# Reshaping a nanobody against Cas2

A tyrosine sits almost at the end of the target's chain, on a strand it shares with a phenylalanine. These two aromatic rings mark a largely hydrophobic site on Cas2, a CRISPR-associated endoribonuclease from Pseudomonadota. Every structure and binding outcome here comes from computer prediction, not from measurement.

The target: MAKHLFLVAYDIADSKRLRRMLKLVKSYACGGQKSVFECWLNQSEREHLLAESKRILVPATDRLLLIGLDPRQRPILLGRAQPVINPWFYYQG

The starting nanobody: EVQLVESGGGLVQAGGSLRLSCVASGITIEDQAMAWYRQPPGNERDWVATIMSGMTIYADSVKGRFTVSRDNAKNTLYLQMNSLEPEDTATYYCWDYNTQIWGQGTLVTVSS

Modelled complex:
Amino acid sequence: MAKHLFLVAYDIADSKRLRRMLKLVKSYACGGQKSVFECWLNQSEREHLLAESKRILVPATDRLLLIGLDPRQRPILLGRAQPVINPWFYYQG
Amino acid sequence: EVQLVESGGGLVQAGGSLRLSCVASGITIEDQAMAWYRQPPGNERDWVATIMSGMTIYADSVKGRFTVSRDNAKNTLYLQMNSLEPEDTATYYCWDYNTQIWGQGTLVTVSS
Repeated sequence: MAKHLFLVAYDIADSKRLRRMLKLVKSYACGGQKSVFECWLNQSEREHLLAESKRILVPATDRLLLIGLDPRQRPILLGRAQPVINPWFYYQG
Repeated sequence: EVQLVESGGGLVQAGGSLRLSCVASGITIEDQAMAWYRQPPGNERDWVATIMSGMTIYADSVKGRFTVSRDNAKNTLYLQMNSLEPEDTATYYCWDYNTQIWGQGTLVTVSS
């Protein structure tokens, strides 16, 4: 399956969970710093990353953002229109 | 009703500066994850910058030239654009990650 470039950014309140998130994200990262990484992901890798992230994150205090950076993965929106479901982006905050 | 309204676009010479504004209503933008996107003429919408939890994150093409900020009292997100180049010509859009609302866009044209 083809890989696409994603931005993975997170804000995690607890140092233990932060280290776990870093370990997970670094396995896919091609670049980045601190809590912001660029990752090449196919569909199954994205689903795995999100599933593992949900086991690490505490929704009340933590945030995770995943954004597709590939032109073919960007939402095609004009004005006030929005995608109903967008597999190329995820946010929990 | 949630609304985002961009303004501040216009014609500017290469090397110049512009500040874009995105005024929000129906939500309080403090602590919201928000972004700027742009759509060059005849092209797809590209990510420009994101603000989340005090972090500001930029696309490589604009790092060092563009700055995102917000004024909570005015409920307004800003994009300060410096050292503009013709390749920055685009309609610029404000985006809120939680509500998934776009603004209407504001056109920036950079002439050589």

Numbering runs sequentially along each chain, with no antibody scheme. Substitutions are always in the binder, and each mutant is built from and compared with the baseline, the best design so far.

## 1. Position 57

Ile57, in CDR2, rests against target Leu7 and Val36. Does changing isoleucine 57 to proline leave binding intact? No, predicted binding is severely impaired, and no reliable pose emerges. Proline lacks a backbone NH and restricts the chain, so it probably distorts this stretch.

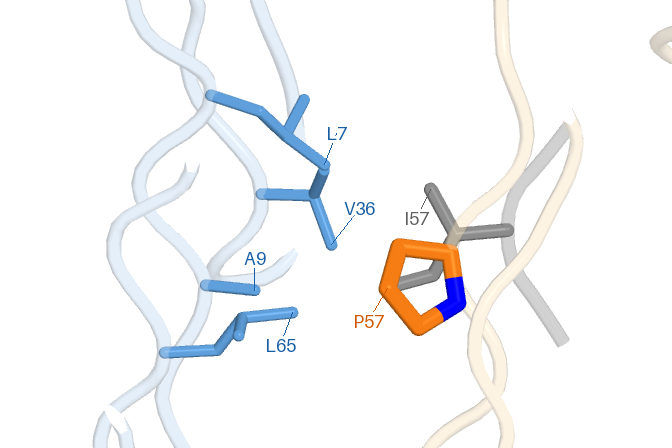
Isoleucine 57 to proline near target Leu7, Ala9, Val36 and Leu65, with the old side chain gray, the new one orange and target residues blue. These views use one predicted model apiece and draw its polar contacts as dashes; the discussion ignores those that don't recur across predictions.

## 2. Position 33

Ala33, in CDR1, lies against target Tyr91. Does alanine 33 to phenylalanine improve recognition? No, predicted recognition worsens, and the placement becomes uncertain. Where a methyl group already reaches the target, there may be no room for a ring.

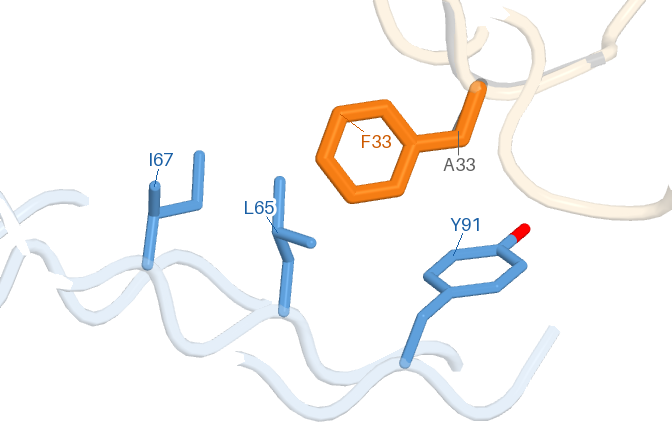
Alanine 33 to phenylalanine, overlaid on the baseline pose, near target Leu65, Ile67 and Tyr91.

## 3. Position 97

Tyr97, in CDR3, contacts target Leu65, Phe89 and Tyr91. Is binding lower or higher after tyrosine 97 to asparagine? It is predicted to be much lower, with no dependable pose. A short amide presumably cannot cover this nonpolar patch as a broad ring does.

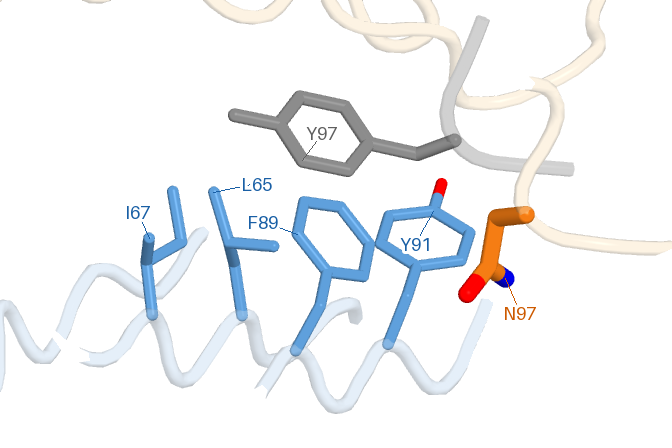
Tyrosine 97 to asparagine near target Leu65, Ile67, Phe89 and Tyr91.

## 4. Position 53

Ser53, in CDR2, hydrogen-bonds to target Asp11 and Arg63. Does serine 53 to phenylalanine outperform the baseline? No, it underperforms in the prediction and finds no convincing placement. The ring cannot make those hydrogen bonds and may crowd a polar corner.

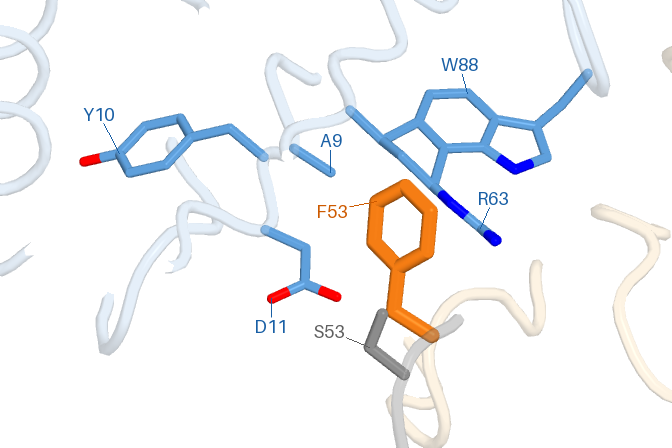
Serine 53 to phenylalanine near target Tyr10, Asp11 and Arg63.

## 5. Positions 55, 56 and 100

In CDR2, Met55 grazes target Tyr10, Asp11, Ser35 and Val36, while Thr56 makes no lasting contact. Gln100, in CDR3, leans on target Phe89. Could methionine 55 to isoleucine, threonine 56 to asparagine and glutamine 100 to aspartate together weaken the interaction? Yes, they are expected to weaken it greatly. No trustworthy pose remains, and we cannot single out the substitution responsible.

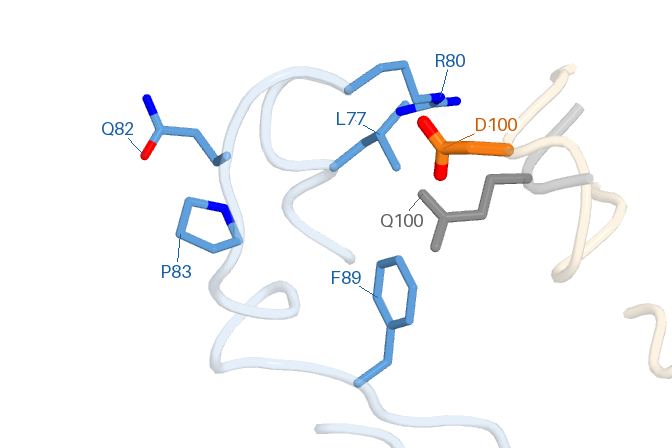
Glutamine 100 to aspartate near target Leu77, Arg80 and Phe89.

## 6. Position 56

Thr56 has no regular partner on the target. Can you tell whether threonine 56 to leucine loses or gains affinity? It gains predicted affinity and becomes the baseline. The pose shifts, yet leucine finds no regular partner either. The contacts do not explain the gain, which may come indirectly through the shape of CDR2.

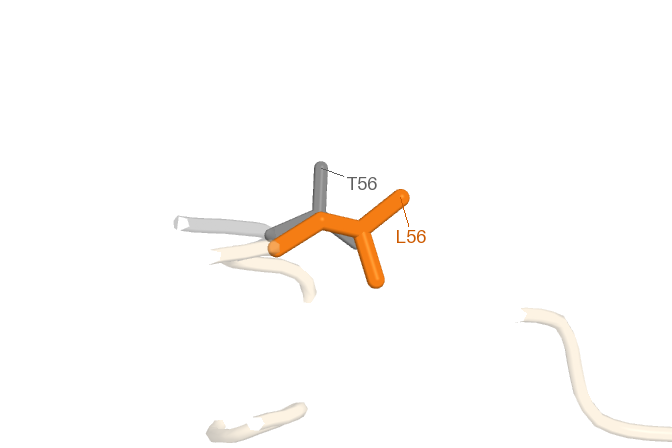
Threonine 56 to leucine, with no target residue close enough to draw.

## 7. Positions 55, 95 and 100

In the shifted pose, Met55 brushes target Tyr10, Ser35 and Val36, Trp95 of CDR3 rests on target Phe89, and Gln100 has no steady contact. Does binding survive methionine 55 to leucine, tryptophan 95 to arginine and glutamine 100 to glutamate? Yes, and it is predicted to improve, so all three carry forward.

Leu55 settles onto target Val36, Arg95 still meets Phe89, and Glu100 remains unengaged. The binder's framework residues Tyr37 and Arg45 also reach target Pro87. Closer nonpolar packing may help, but the credit belongs to the set.

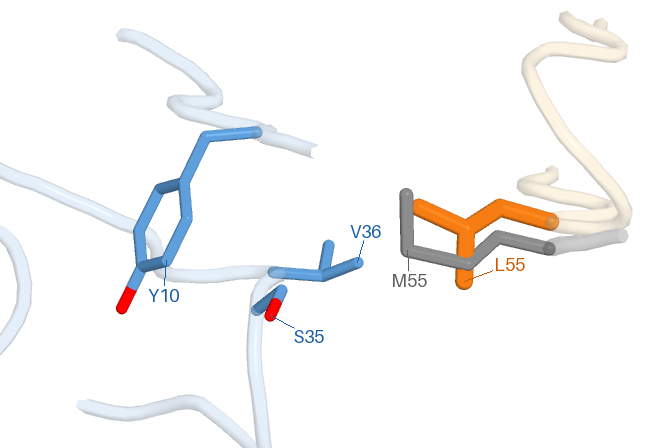
Methionine 55 to leucine near target Tyr10, Ser35 and Val36.

## 8. Position 31

Asp31, in CDR1, makes a backbone hydrogen bond to target Arg63. Does aspartate 31 to glutamate sharpen recognition? No, predicted recognition is about the same, and the baseline stays. The bond persists, as we might expect of one made through the backbone.

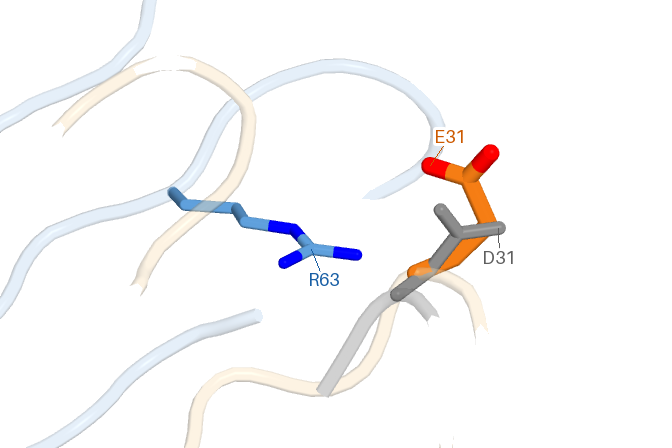
Aspartate 31 to glutamate beside target Arg63.

## 9. Position 98

Asn98, in CDR3, sits against target Tyr91. Is binding lower or higher with asparagine 98 to methionine? Neither: the prediction is essentially unchanged, so asparagine stays. Methionine keeps the contact, and the binder's Glu100 now touches target Phe89. Apparently a polar or a nonpolar side chain can serve here.

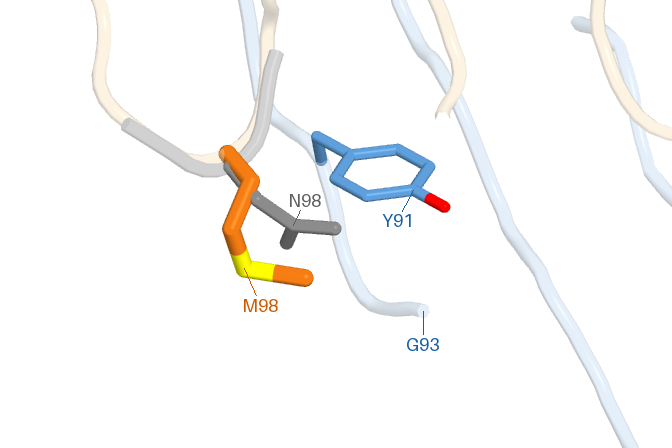
Asparagine 98 to methionine near target Tyr91 and Gly93.

## 10. Position 55

Leu55 packs against target Val36. Does leucine 55 to lysine beat the baseline? No, it falls far behind in predicted binding, without a credible pose. A charge beside valine probably gives up water and gets nothing in return.

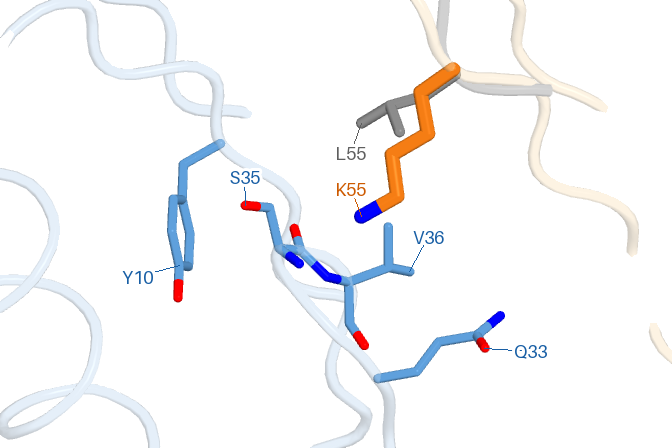
Leucine 55 to lysine, overlaid on the baseline pose, near target Tyr10, Ser35 and Val36.

## 11. Position 55

Take the same contact between Leu55 and target Val36. Could leucine 55 to aspartate weaken the interaction? Yes, a large loss is predicted, again with no reliable pose. Since both charges fare badly, the position seems to need nonpolar character.

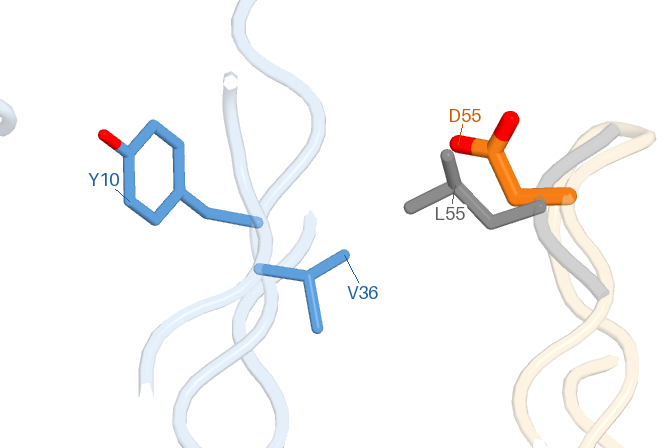
Leucine 55 to aspartate, overlaid on the baseline pose, near target Tyr10 and Val36.

## 12. Positions 52, 53 and 97

Met52, in CDR2, reaches target Ala9, Tyr10, Arg63 and Leu65. Ser53 hydrogen-bonds to target Asp11, and Tyr97 covers target Leu65, Phe89 and Tyr91. What would you say of methionine 52 to lysine, serine 53 to glycine and tyrosine 97 to methionine: a loss or a gain? Predicted affinity drops sharply, and the placement is unresolved. The mutant puts a charge near Arg63, removes a hydroxyl and gives up a ring, any of which could matter.

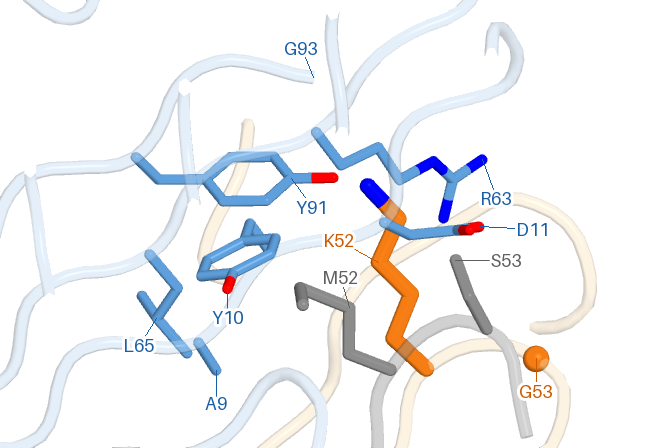
Methionine 52 to lysine and serine 53 to glycine, overlaid on the baseline pose, near target Ala9, Tyr10, Asp11, Arg63 and Leu65.

## 13. Position 32

Gln32, in CDR1, only skims target Arg63. Does glutamine 32 to histidine leave binding intact? Yes, and predicted binding improves, giving us a new baseline.

Histidine also just skims Arg63, but other binder contacts change. Glu44 meets target Pro71, Arg95 hydrogen-bonds to the backbone of target Pro87, and Tyr97 extends to target Ile67, while Arg45 leaves Pro87. The benefit is probably indirect, a small reseating of the binder.

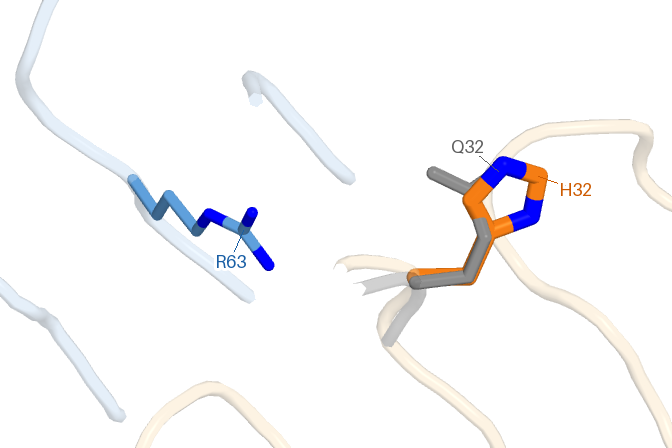
Glutamine 32 to histidine beside target Arg63.

## 14. Position 97

Tyr97 now spans target Leu65, Ile67, Phe89 and Tyr91. Does tyrosine 97 to arginine improve recognition? No, predicted recognition is far worse, and no pose can be trusted. Arginine is long enough, but its charge likely suits this hydrophobic patch poorly.

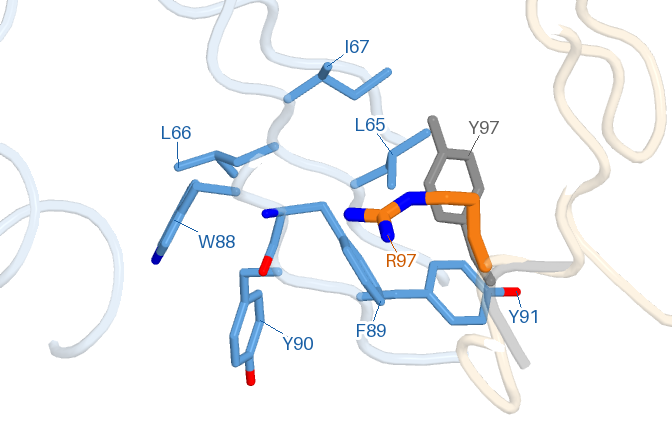
Tyrosine 97 to arginine, overlaid on the baseline pose, near target Leu65, Ile67, Phe89 and Tyr91.

## 15. Position 57

Ile57 still touches target Leu7 and Val36. Is binding lower or higher after isoleucine 57 to methionine? Neither, by the prediction, and isoleucine is retained. Methionine keeps both contacts and adds target Ala9, while the binder's Arg45 regains target Pro87. Extra contacts need not make a better design.

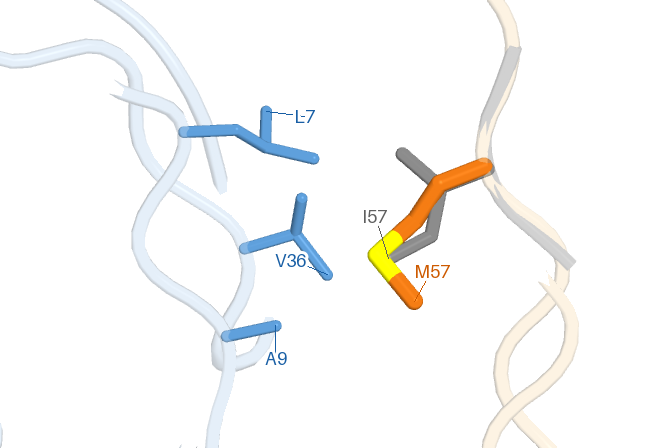
Isoleucine 57 to methionine near target Leu7, Ala9 and Val36.

## 16. Positions 53, 57 and 95

Ser53 bonds to target Asp11, Ile57 rests on target Leu7 and Val36, and Arg95 engages target Pro87 and Phe89. Does a mutant with serine 53 to asparagine, isoleucine 57 to threonine and arginine 95 to leucine outperform the baseline? No, they are predicted to perform alike, and the baseline stands.

Asn53 hydrogen-bonds to both Asp11 and Arg63 of the target. Thr57 only grazes its partners, and Leu95 keeps Phe89 without the bond to Pro87. The binder's Arg45 gains target Pro87, while its Met52 loses target Leu65. These gains and losses may cancel.

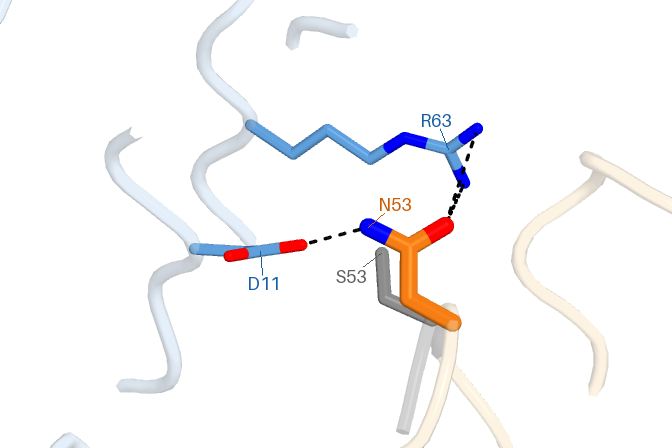
Serine 53 to asparagine near target Asp11 and Arg63.

## 17. Position 97

Return to Tyr97, lying across target Leu65, Ile67, Phe89 and Tyr91. Could tyrosine 97 to histidine weaken the interaction? Yes, it is expected to weaken it greatly. Histidine keeps those partners except Ile67. The binder's Thr50 picks up target Leu65, but its Arg95 loses the bond to target Pro87. Aromaticity alone seems insufficient when the ring is smaller and more polar.

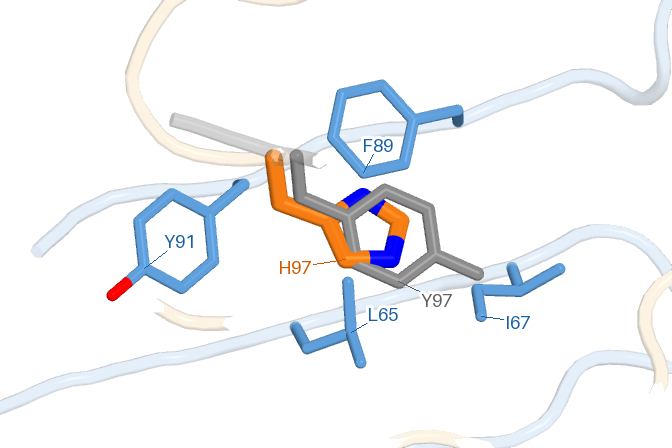
Tyrosine 97 to histidine near target Leu65, Ile67, Phe89 and Tyr91.

## 18. Positions 55, 95 and 98

Leu55 now lightly touches target Ala9, Tyr10, Ser35 and Val36. Arg95 engages target Pro87 and Phe89, and Asn98 rests on target Tyr91. Would you expect leucine 55 to isoleucine, arginine 95 to tryptophan and asparagine 98 to aspartate to lose or gain affinity? The mutant loses predicted affinity and is set aside.

Ile55 makes only glancing contact, Trp95 keeps Phe89 but drops the bond to Pro87, and Asp98 adds a hydrogen bond to Tyr91. The binder's Glu44, Tyr97 and Glu100 lose target Pro71, Ile67 and Phe89, respectively. The new bond apparently cannot offset these losses, though no single substitution can be blamed.

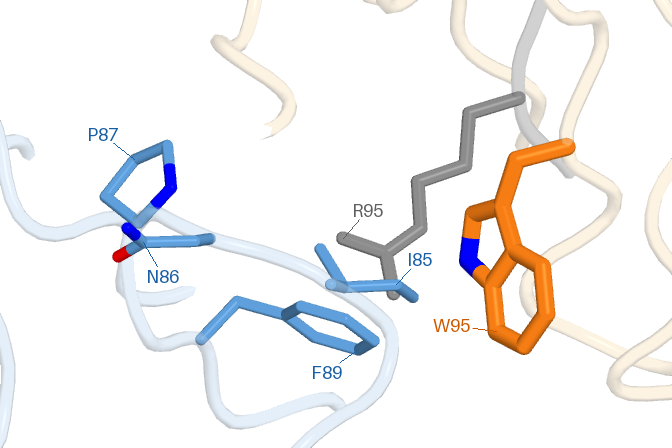
Arginine 95 to tryptophan near target Asn86, Pro87 and Phe89.

## What does this target want?

The best design is mutant 13, which carries glutamine 32 to histidine, methionine 55 to leucine, threonine 56 to leucine, tryptophan 95 to arginine and glutamine 100 to glutamate. Its predicted binding is far better than the starting nanobody's, and its interface is modelled with confidence.

Its sequence: EVQLVESGGGLVQAGGSLRLSCVASGITIEDHAMAWYRQPPGNERDWVATIMSGLLIYADSVKGRFTVSRDNAKNTLYLQMNSLEPEDTATYYCRDYNTEIWGQGTLVTVSS

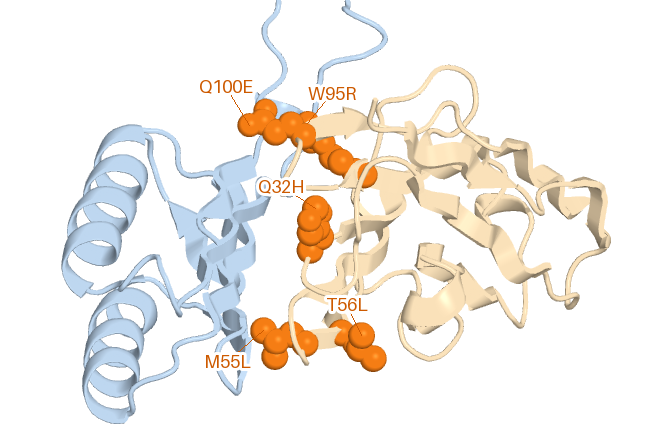
The final complex, with the target pale blue, the binder pale orange and side chains that differ from the start as orange spheres.

The predictions favor nonpolar coverage of the target's strands. Above all, keep binder Tyr97 over target Leu65, Ile67, Phe89 and Tyr91. Trp47 and Met52 also cover this face, though neither is tested alone. Beside target Leu7 and Val36, binder position 57 accepts isoleucine or methionine.

Around that core, they favor a small residue at binder position 33 against target Tyr91, a compact hydrogen-bonding one at 53 for target Asp11, and leucine at 55. Arg95 serves both Phe89 and the Pro87 backbone of the target, but its own contribution is never isolated. Positions 31 and 98 allow some latitude. Leu56 and His32 help with little or no direct contact, so the neighbors of contact residues deserve attention too.

The substitutions to avoid, by these predictions, are asparagine, arginine or histidine at 97, either charge at 55, proline at 57, and a bulky ring at 33 or 53.